# Side-chain swaps in a nanobody against a barstar domain

The target is a barstar (barnase inhibitor) domain-containing protein from Betaproteobacteria.

Target sequence: MRTESPMKNAIHSFKTESTLTLDLKGVRSKKALMEALGTSLKLPKHYGQNWDAFADCVMDADWAKAAGYTVLVLDSAAAQKRFGEDWDTLTDILEEACDWWGERDKAFHVVMA

Starting nanobody, numbered sequentially rather than by an antibody scheme: QLQLVESGGGLVQAGGSLRLSCTASGRTGAAGWFRQGPGKEREFVASITGYDGSTYYADSVKGRFTISRDNAKNTLYLQMNSLKSEDTAVYYCAKDNPFVNLDGTVRPGGYDVWGKGTRVTVSS

The two are predicted to dock like this:
């Protein structure tokens, strides 16, 4: 078992061409969360602002045109407390996107901060 | 702290079936099953994603094993059919955690919560 040791003070780099920042500070409602997802992750304008629509968009080849992605989620510990089940759903989808793009040889990293 | 407990292991004849359960103290999200046979390294068996429930299988178990989840019960299952002596192992469930957490508690690309295992013995 293992795998990785505790993080040290270091420079970290990811093999990506696109970094998307999801800043959840001040995002306090499900409606605001859905809007922030659309804006921060540059989802298409017709994005339906529900979880199924979000999942479809972030696992869609027409959305994922860059060679790889890093999604930086800011204020994540507070957002987890604030959103409860909606946070669980968001992270489930982001986990699926990591697997989905990994199987397709596209880097997809999620950093929680 | 999430805890995982496997059950359902036992002795079964080759060709038989067995269903393993993994009960979690909270939501499992993306999770999977691993096994460790006598004198062997732990190997991946199957996984399921948290949102749409997509499944992935090791080649050695495809068509014979099925992973599933009951979110209402926080329980992960492994249905094992057409068992072979090579399937003899201790089976572990594990929680996938692919995120980088800048507080240093999360390891990218790894399973970091494990159960204590349940033993499956397939007799010929």
């Amino acid at each position: 078992m293992r795998t990785e040791s505790p993080m040290k003070n270091a420079i970290h780099s990811f093999k990506t061409e696109s970094t998307l920042t999801l800043d959840l500070k001040g995002v306090r409602s499900k409606k605001a969360l859905m809007e922030a997802l659309g804006t921060s992750l540059k989802l298409p304008k017709h994005y339906g602002q529900n979880w199924d629509a979000f999942a479809d968009c972030v696992m869609d080849a027409d959305w994922a045109k860059a060679a790889g992605y890093t999604v930086l989620v800011l204020d994540s510990a507070a957002a987890q407390k604030r959103f409860g089940e909606d946070w669980d759903t968001l992270t489930d989808i982001l986990e699926e996107a990591c697997d989905w793009w990994g199987e397709r040889d596209k880097a997809f990293h999620v950093v929680m901060a | 702290q999430l805890q995982l407990v496997e059950s359902g292991g036992g002795l079964v004849q080759a060709g038989g079936s067995l269903r393993l359960s993994c009960t979690a103290s909270g939501r499992t999200g993306a999770a999977g099953w691993f096994r460790q046979g006598p004198g062997k390294e732990r190997e991946f068996v199957a996984s399921i994603t948290g949102y749409d429930g997509s499944t992935y299988y090791a080649d050695s178990v495809k068509g014979r094993f099925t992973i599933s989840r009951d979110n209402a019960k926080n329980t992960l299952y492994l249905q094992m059919n057409s068992l072979k002596s090579e399937d003899t192992a201790v089976y572990y469930c594990a929680k996938d955690n692919p995120f980088v957490n800048l507080d240093g508690t999360v390891r990218p690309g790894g399973y970091d919560v494990w159960g204590k295992g349940t033993r499956v013995t397939v007799s010929s």

All structures and binding changes here are computed predictions, not lab measurements.

## Round 1: leucine in place of Phe99

In the starting design, our first reference, binder Phe99 nestles among target Thr91, Leu94, Glu95, Val110 and Met112. How does binding shift, if at all, with leucine there?

Result: Predicted binding shifts downward, so Phe99 stays. The variant has no reliable pose; leucine may be too small to fill this largely hydrophobic site.

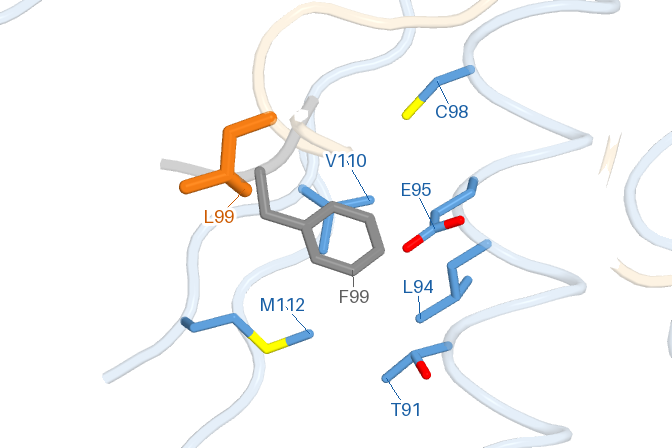
Leucine (orange) in place of Phe99 (gray), overlaid on the earlier pose, with target Thr91, Leu94, Val110 and Met112 in blue. Each close-up shows one of several predicted models, with close polar atoms joined by dashes; some don't hold up in repeat predictions, and the text doesn't count them.

## Round 2: glycine in place of Pro98

Binder Pro98 rests against target Glu95 and Cys98. Would glycine be likely to compromise the binder's hold?

Result: Yes, the predicted hold loosens, and the swap is set aside. No dependable pose emerges, perhaps because glycine has no side chain to lay against the target helix.

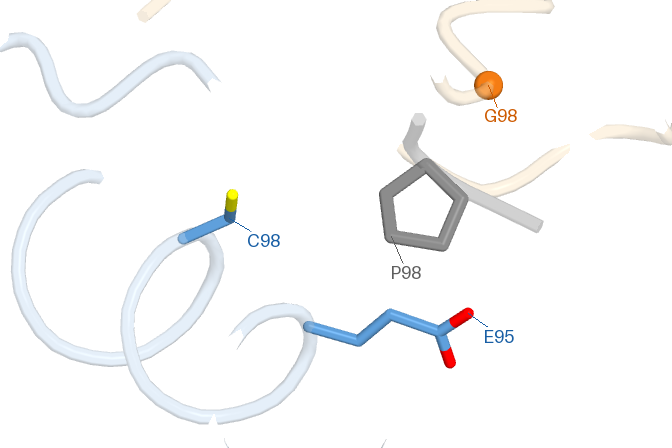
Glycine in place of Pro98, beside target Glu95 and Cys98.

## Round 3: lysine in place of Asp96, glycine in place of Pro98

Binder Asp96 sits near another negative charge, target Asp99, while Pro98 touches target Glu95 and Cys98. What do lysine at 96 and glycine at 98 together do to binding?

Result: Predicted binding becomes far stronger, and this variant becomes the reference. Lys96 forms a salt bridge with target Asp99 and touches Glu95, which also hydrogen-bonds to the binder's Gly98 backbone. Some contacts disappear, including binder Lys95's salt bridge to target Glu95. Since glycine alone hurts, the gain likely comes from lysine turning repulsion into attraction.

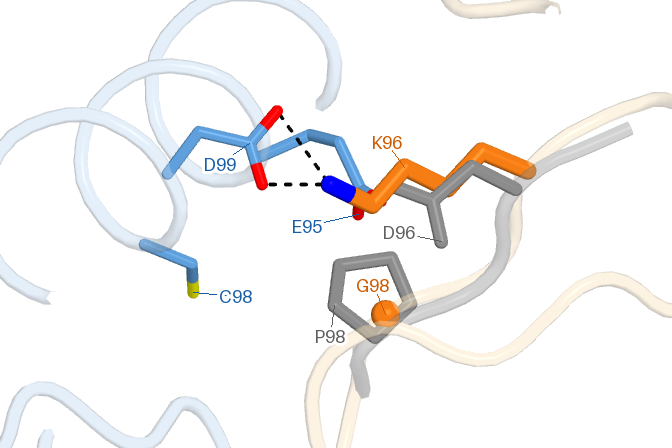
Lysine and glycine in place of Asp96 and Pro98, with target Glu95, Cys98 and Asp99.

## Round 4: leucine in place of Asn97

Binder Asn97 only grazes target Glu95. Does leucine strengthen the hold?

Result: No, predicted binding gets far weaker, so Asn97 stays. There is no trustworthy pose, and so faint a contact does not explain the loss. Asparagine may help shape its loop.

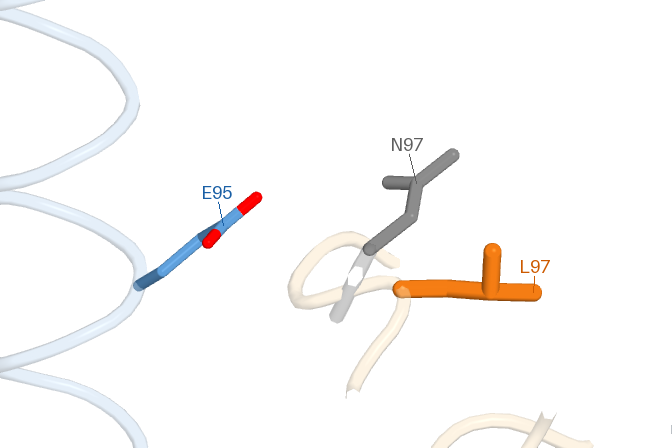
Leucine in place of Asn97, near target Glu95.

## Round 5: asparagine in place of Gly98

Binder Gly98 hydrogen-bonds to target Glu95 through its backbone. Does asparagine bring stronger binding than the reference has?

Result: Yes, stronger binding is predicted, making this the new reference. Asn98 keeps the backbone bond, adds hydrogen bonds to target Glu95 and Asp99, and lies against Glu95 and Cys98. Although binder Lys96 stops touching Glu95, the restored packing and polar bonds probably outweigh that.

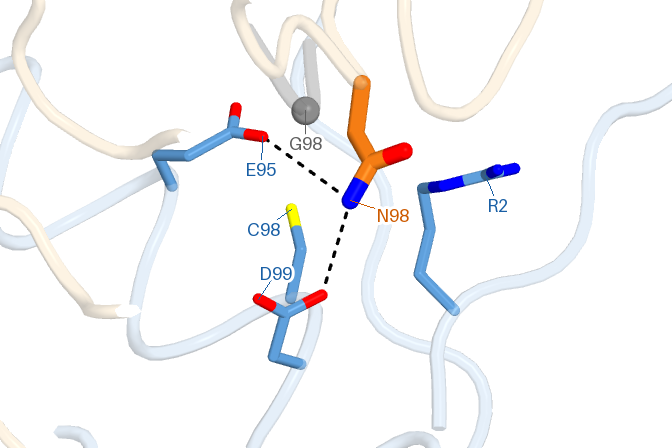
Asparagine in place of Gly98, with target Glu95, Cys98 and Asp99.

## Round 6: glutamine in place of Leu102

Binder Leu102 leans on Val111 and Ala113 in a target strand. Does binding shift with glutamine?

Result: Modelled binding hardly shifts, and Leu102 stays. Glutamine retains only the Ala113 contact, suggesting that hydrophobic packing on Val111 matters little here.

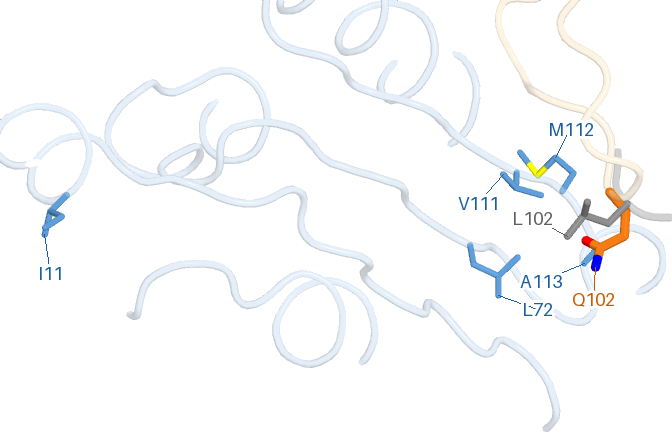
Glutamine in place of Leu102, by target Val111, Met112 and Ala113.

## Round 7: threonine in place of Asp52

Binder Asp52 makes a backbone hydrogen bond to target Glu96, but their negative charges lie close together. Would threonine compromise the hold?

Result: Unlikely; the hold is predicted to tighten, and Thr52 joins the reference. It keeps the backbone bond, adds a side-chain hydrogen bond and packs against Glu96. Trading a repelling charge for a hydroxyl plausibly explains the gain.

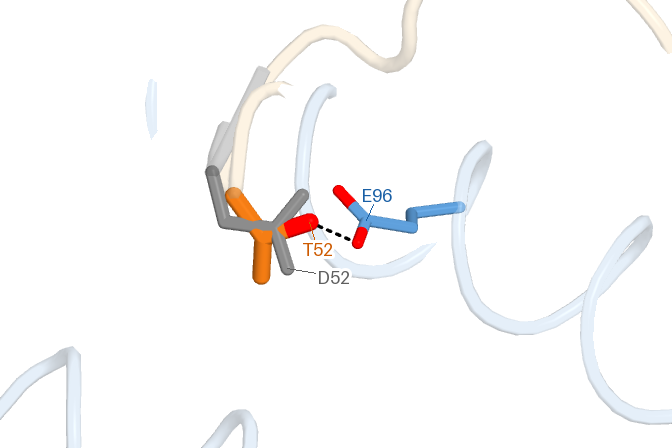
Threonine in place of binder Asp52, beside target Glu96.

## Round 8: aspartate in place of Tyr51

Binder Tyr51 sits among target Trp51, Asp52, Ala55, Thr89, Asp92 and Ile93, hydrogen-bonding to Asp52 and, through its backbone, Glu96. What consequence does aspartate have?

Result: Computed binding becomes far weaker, and Tyr51 stays. No credible pose is found. Aspartate likely forfeits the ring's packing while bringing negative charge into acidic surroundings.

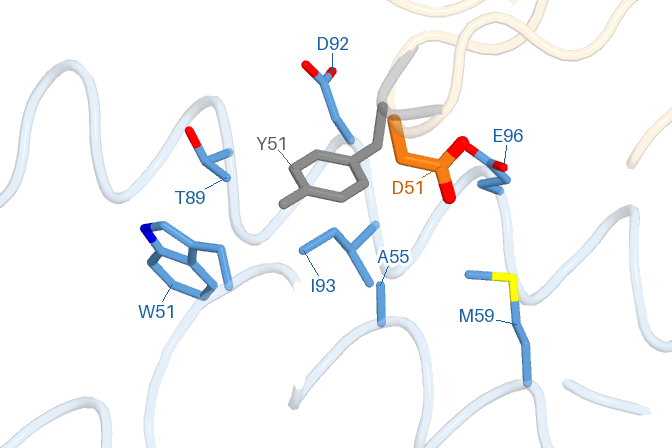
Aspartate in place of Tyr51, overlaid on the earlier pose, with target Trp51, Ala55, Asp92 and Ile93.

## Round 9: phenylalanine in place of Tyr56

Binder Tyr56 lies against target Glu103. Does phenylalanine strengthen the binder's grip?

Result: No, predicted binding stays roughly where it is, and the reference stands. Phenylalanine merely brushes Glu103, so the hydroxyl and closer contact seem dispensable.

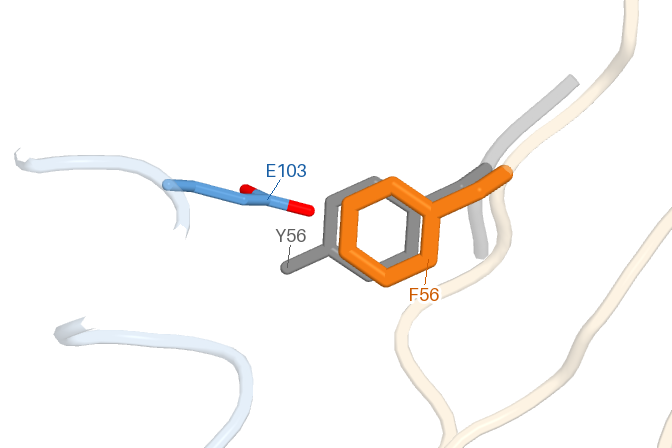
Phenylalanine in place of Tyr56, near target Glu103.

## Round 10: serine in place of Thr52

Binder Thr52 touches target Glu96 and hydrogen-bonds to it through backbone and side chain. Does serine bring stronger binding?

Result: No; modelled binding about matches the reference, which keeps Thr52. Serine preserves the hydrogen bonds without the packing, suggesting that threonine's methyl adds little.

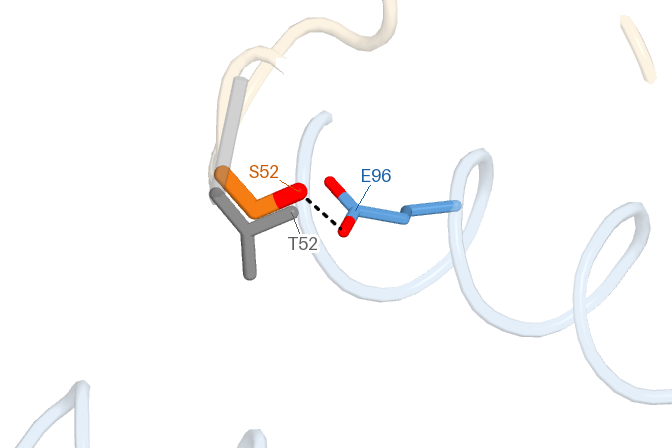
Serine in place of Thr52, beside target Glu96.

## Round 11: tyrosine in place of Phe99, aspartate in place of Gly109

Binder Phe99 spans a target helix (Thr91, Leu94, Glu95) and strand (Val110, Met112); binder Gly109 has no steady contact. How does binding shift with tyrosine at 99 and aspartate at 109?

Result: Predicted binding shifts sharply downward, and neither swap is kept. The pose moves, leaving Tyr99 on the strand alone. Asp109 pairs with target Arg2 and binder Val106 meets target Met7, but the binder loses Tyr56's packing and Asn98's side-chain bond to target Glu95. This round cannot separate the swaps' effects.

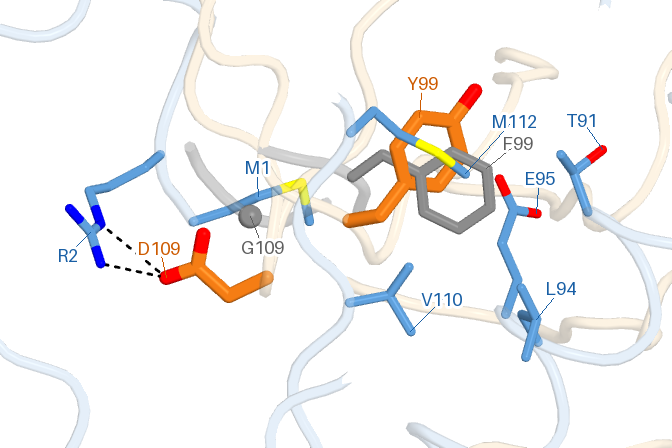
Tyrosine and aspartate in place of Phe99 and Gly109, with target Arg2, Leu94, Val110 and Met112.

## Round 12: lysine in place of Tyr51

Binder Tyr51 touches acidic target Asp52 and Asp92, along with Trp51, Ala55, Thr89 and Ile93. Would lysine compromise the hold?

Result: Yes, a large loss is predicted, so Tyr51 remains. In a shifted pose, lysine forms a salt bridge with target Asp52 but loses Trp51, Ala55 and the backbone bond to Glu96. Complementary charge apparently cannot replace the ring's fit.

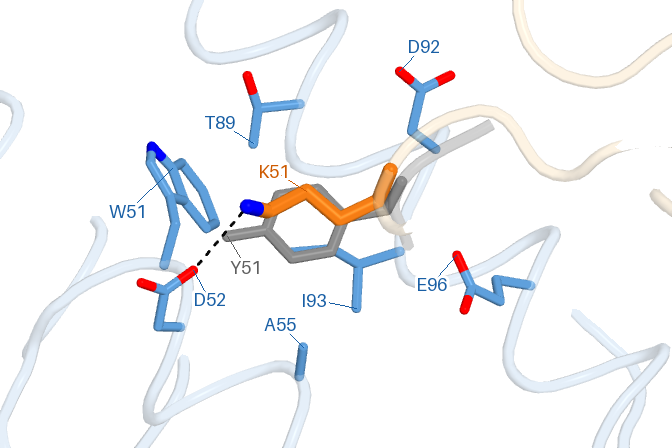
Lysine in place of Tyr51, with target Trp51, Asp52, Asp92 and Ile93.

## Round 13: leucine in place of Arg27, isoleucine in place of Asp103

Binder Arg27 forms salt bridges with target Asp88 and Asp92; binder Asp103 has no lasting contact. What follows from leucine at 27 and isoleucine at 103?

Result: Modelled binding becomes far weaker, and both swaps are dropped. Neither new residue engages the target, the pose moves, and binder Asn98 loses target Glu95 and Cys98. The missing salt bridges are a plausible cause, but neither swap is tested alone.

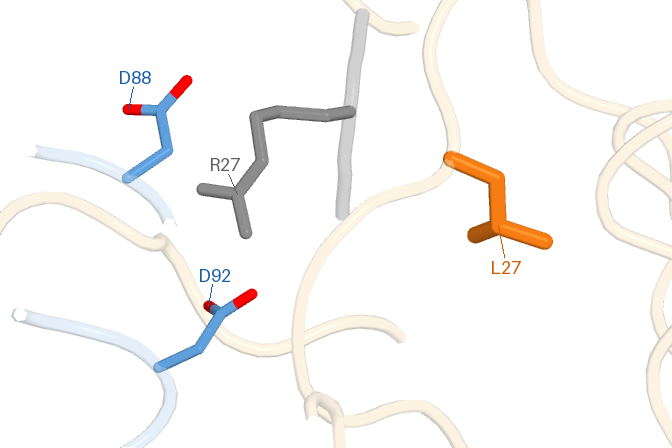
Leucine in place of Arg27, with target Asp88 and Asp92.

## Round 14: glycine in place of Asn101

Binder Asn101 just skims target Val111 and Met112. Does glycine strengthen the hold?

Result: No, predicted binding is about unchanged, and Asn101 stays. Glycine makes no steady contact, while binder Lys96 again touches target Glu95. The asparagine side chain seems to contribute little.

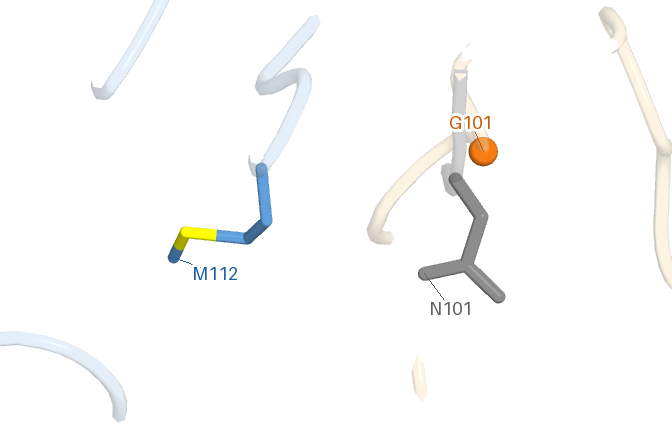
Glycine in place of Asn101, near target Met112.

## Round 15: arginine in place of Gly50, histidine in place of Phe99

Binder Gly50 lightly touches target Asp92 and Glu96, and Phe99 fills the site around target Leu94 and Met112. Do arginine at 50 and histidine at 99 bring stronger binding?

Result: No, computed binding weakens greatly, and the reference stands. Arg50's backbone bonds to target Glu96, but His99 has no stable contact. The pose shifts, gaining some contacts while binder Arg27 loses target Asp88 and binder Tyr51 loses target Trp51. Arginine's bulk, histidine's polarity or both could be responsible.

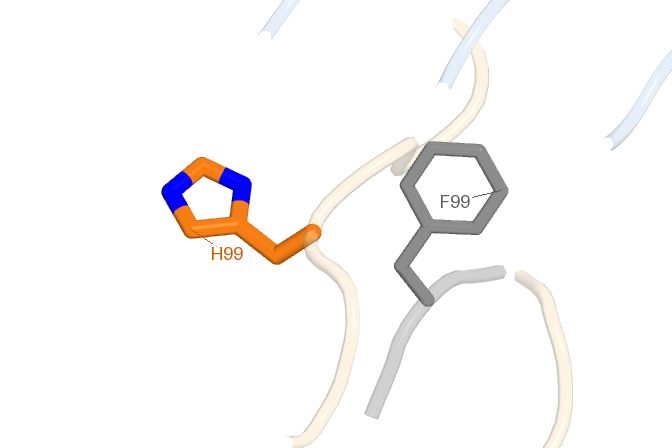
Histidine in place of Phe99, with the old binder overlaid on the new pose and no target residue near enough to draw.

## Round 16: tyrosine in place of Gly104

Binder Gly104 has no consistent contact with the target. How does binding shift, if at all, with tyrosine?

Result: Predicted binding falls steeply, so Gly104 stays. Tyrosine finds no steady partner either, yet the pose changes: binder Tyr56 leaves target Glu103, and binder Asn98 loses target Cys98 and its backbone bond to Glu95. Direct contacts do not explain this; the loop may need glycine's flexibility.

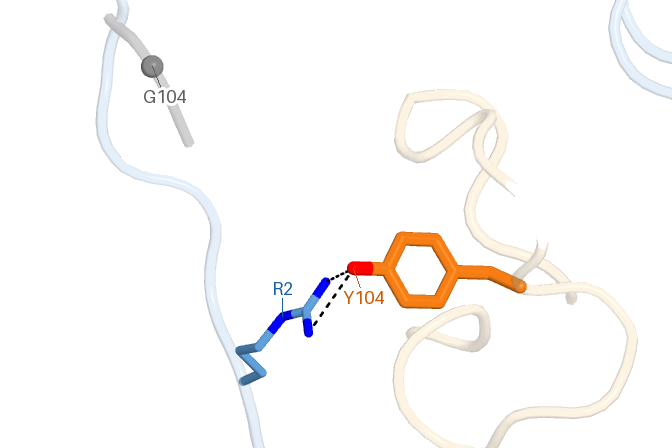
Tyrosine in place of Gly104, near target Arg2, with the old binder overlaid on the new pose.

## Round 17: tyrosine in place of Phe99

Binder Phe99 contacts target Thr91, Leu94, Glu95, Val110 and Met112. Would tyrosine on its own compromise the hold?

Result: Yes, the predicted hold is far weaker, and Phe99 stays. As in round 11, the pose shifts and the ring keeps only Val110 and Met112, so this swap suffices for a large loss. The site probably cannot accommodate the added hydroxyl.

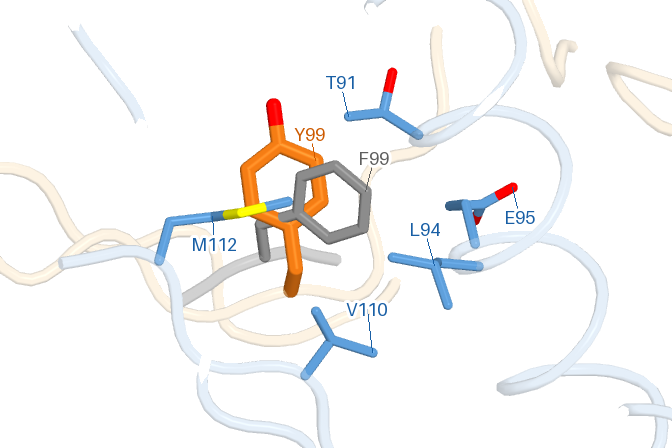
Tyrosine in place of Phe99, with target Thr91, Leu94, Glu95, Val110 and Met112.

## The design with Thr52, Lys96 and Asn98

The best design overall comes from round 7 and is predicted to bind far better than the start. It carries threonine in place of Asp52, lysine in place of Asp96 and asparagine in place of Pro98.

Final sequence: QLQLVESGGGLVQAGGSLRLSCTASGRTGAAGWFRQGPGKEREFVASITGYTGSTYYADSVKGRFTISRDNAKNTLYLQMNSLKSEDTAVYYCAKKNNFVNLDGTVRPGGYDVWGKGTRVTVSS

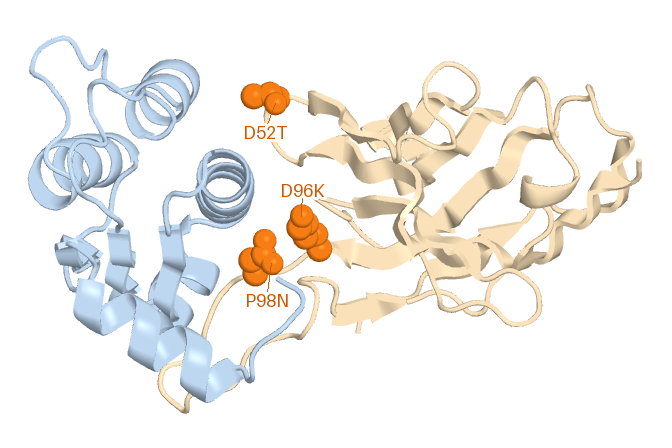
The final complex, with the target pale blue, the binder pale orange and the side chains of Thr52, Lys96 and Asn98 as orange spheres.

## What this target wants from a binder

The predictions favor two aromatic anchors on the binder: tyrosine at 51, combining broad packing with hydrogen bonds, and phenylalanine at 99, between the target's helix and strand. Along the acidic helix, they favor lysine at 96 facing target Asp99, asparagine at 98 bonding to target Glu95 and Asp99, and threonine or serine at 52 facing target Glu96.

Binder Arg27's salt bridges look worth keeping, though the evidence is a double swap. Binder Val100, never swapped, pairs its backbone with the target strand. Binder positions 56, 101 and 102 tolerate the swaps tried.

The predictions disfavor aspartate facing the acidic helix, either charge at 51, and leucine or tyrosine at 99. They also disfavor leucine at 97 and tyrosine at 104, even though the original residues there have little or no contact with the target.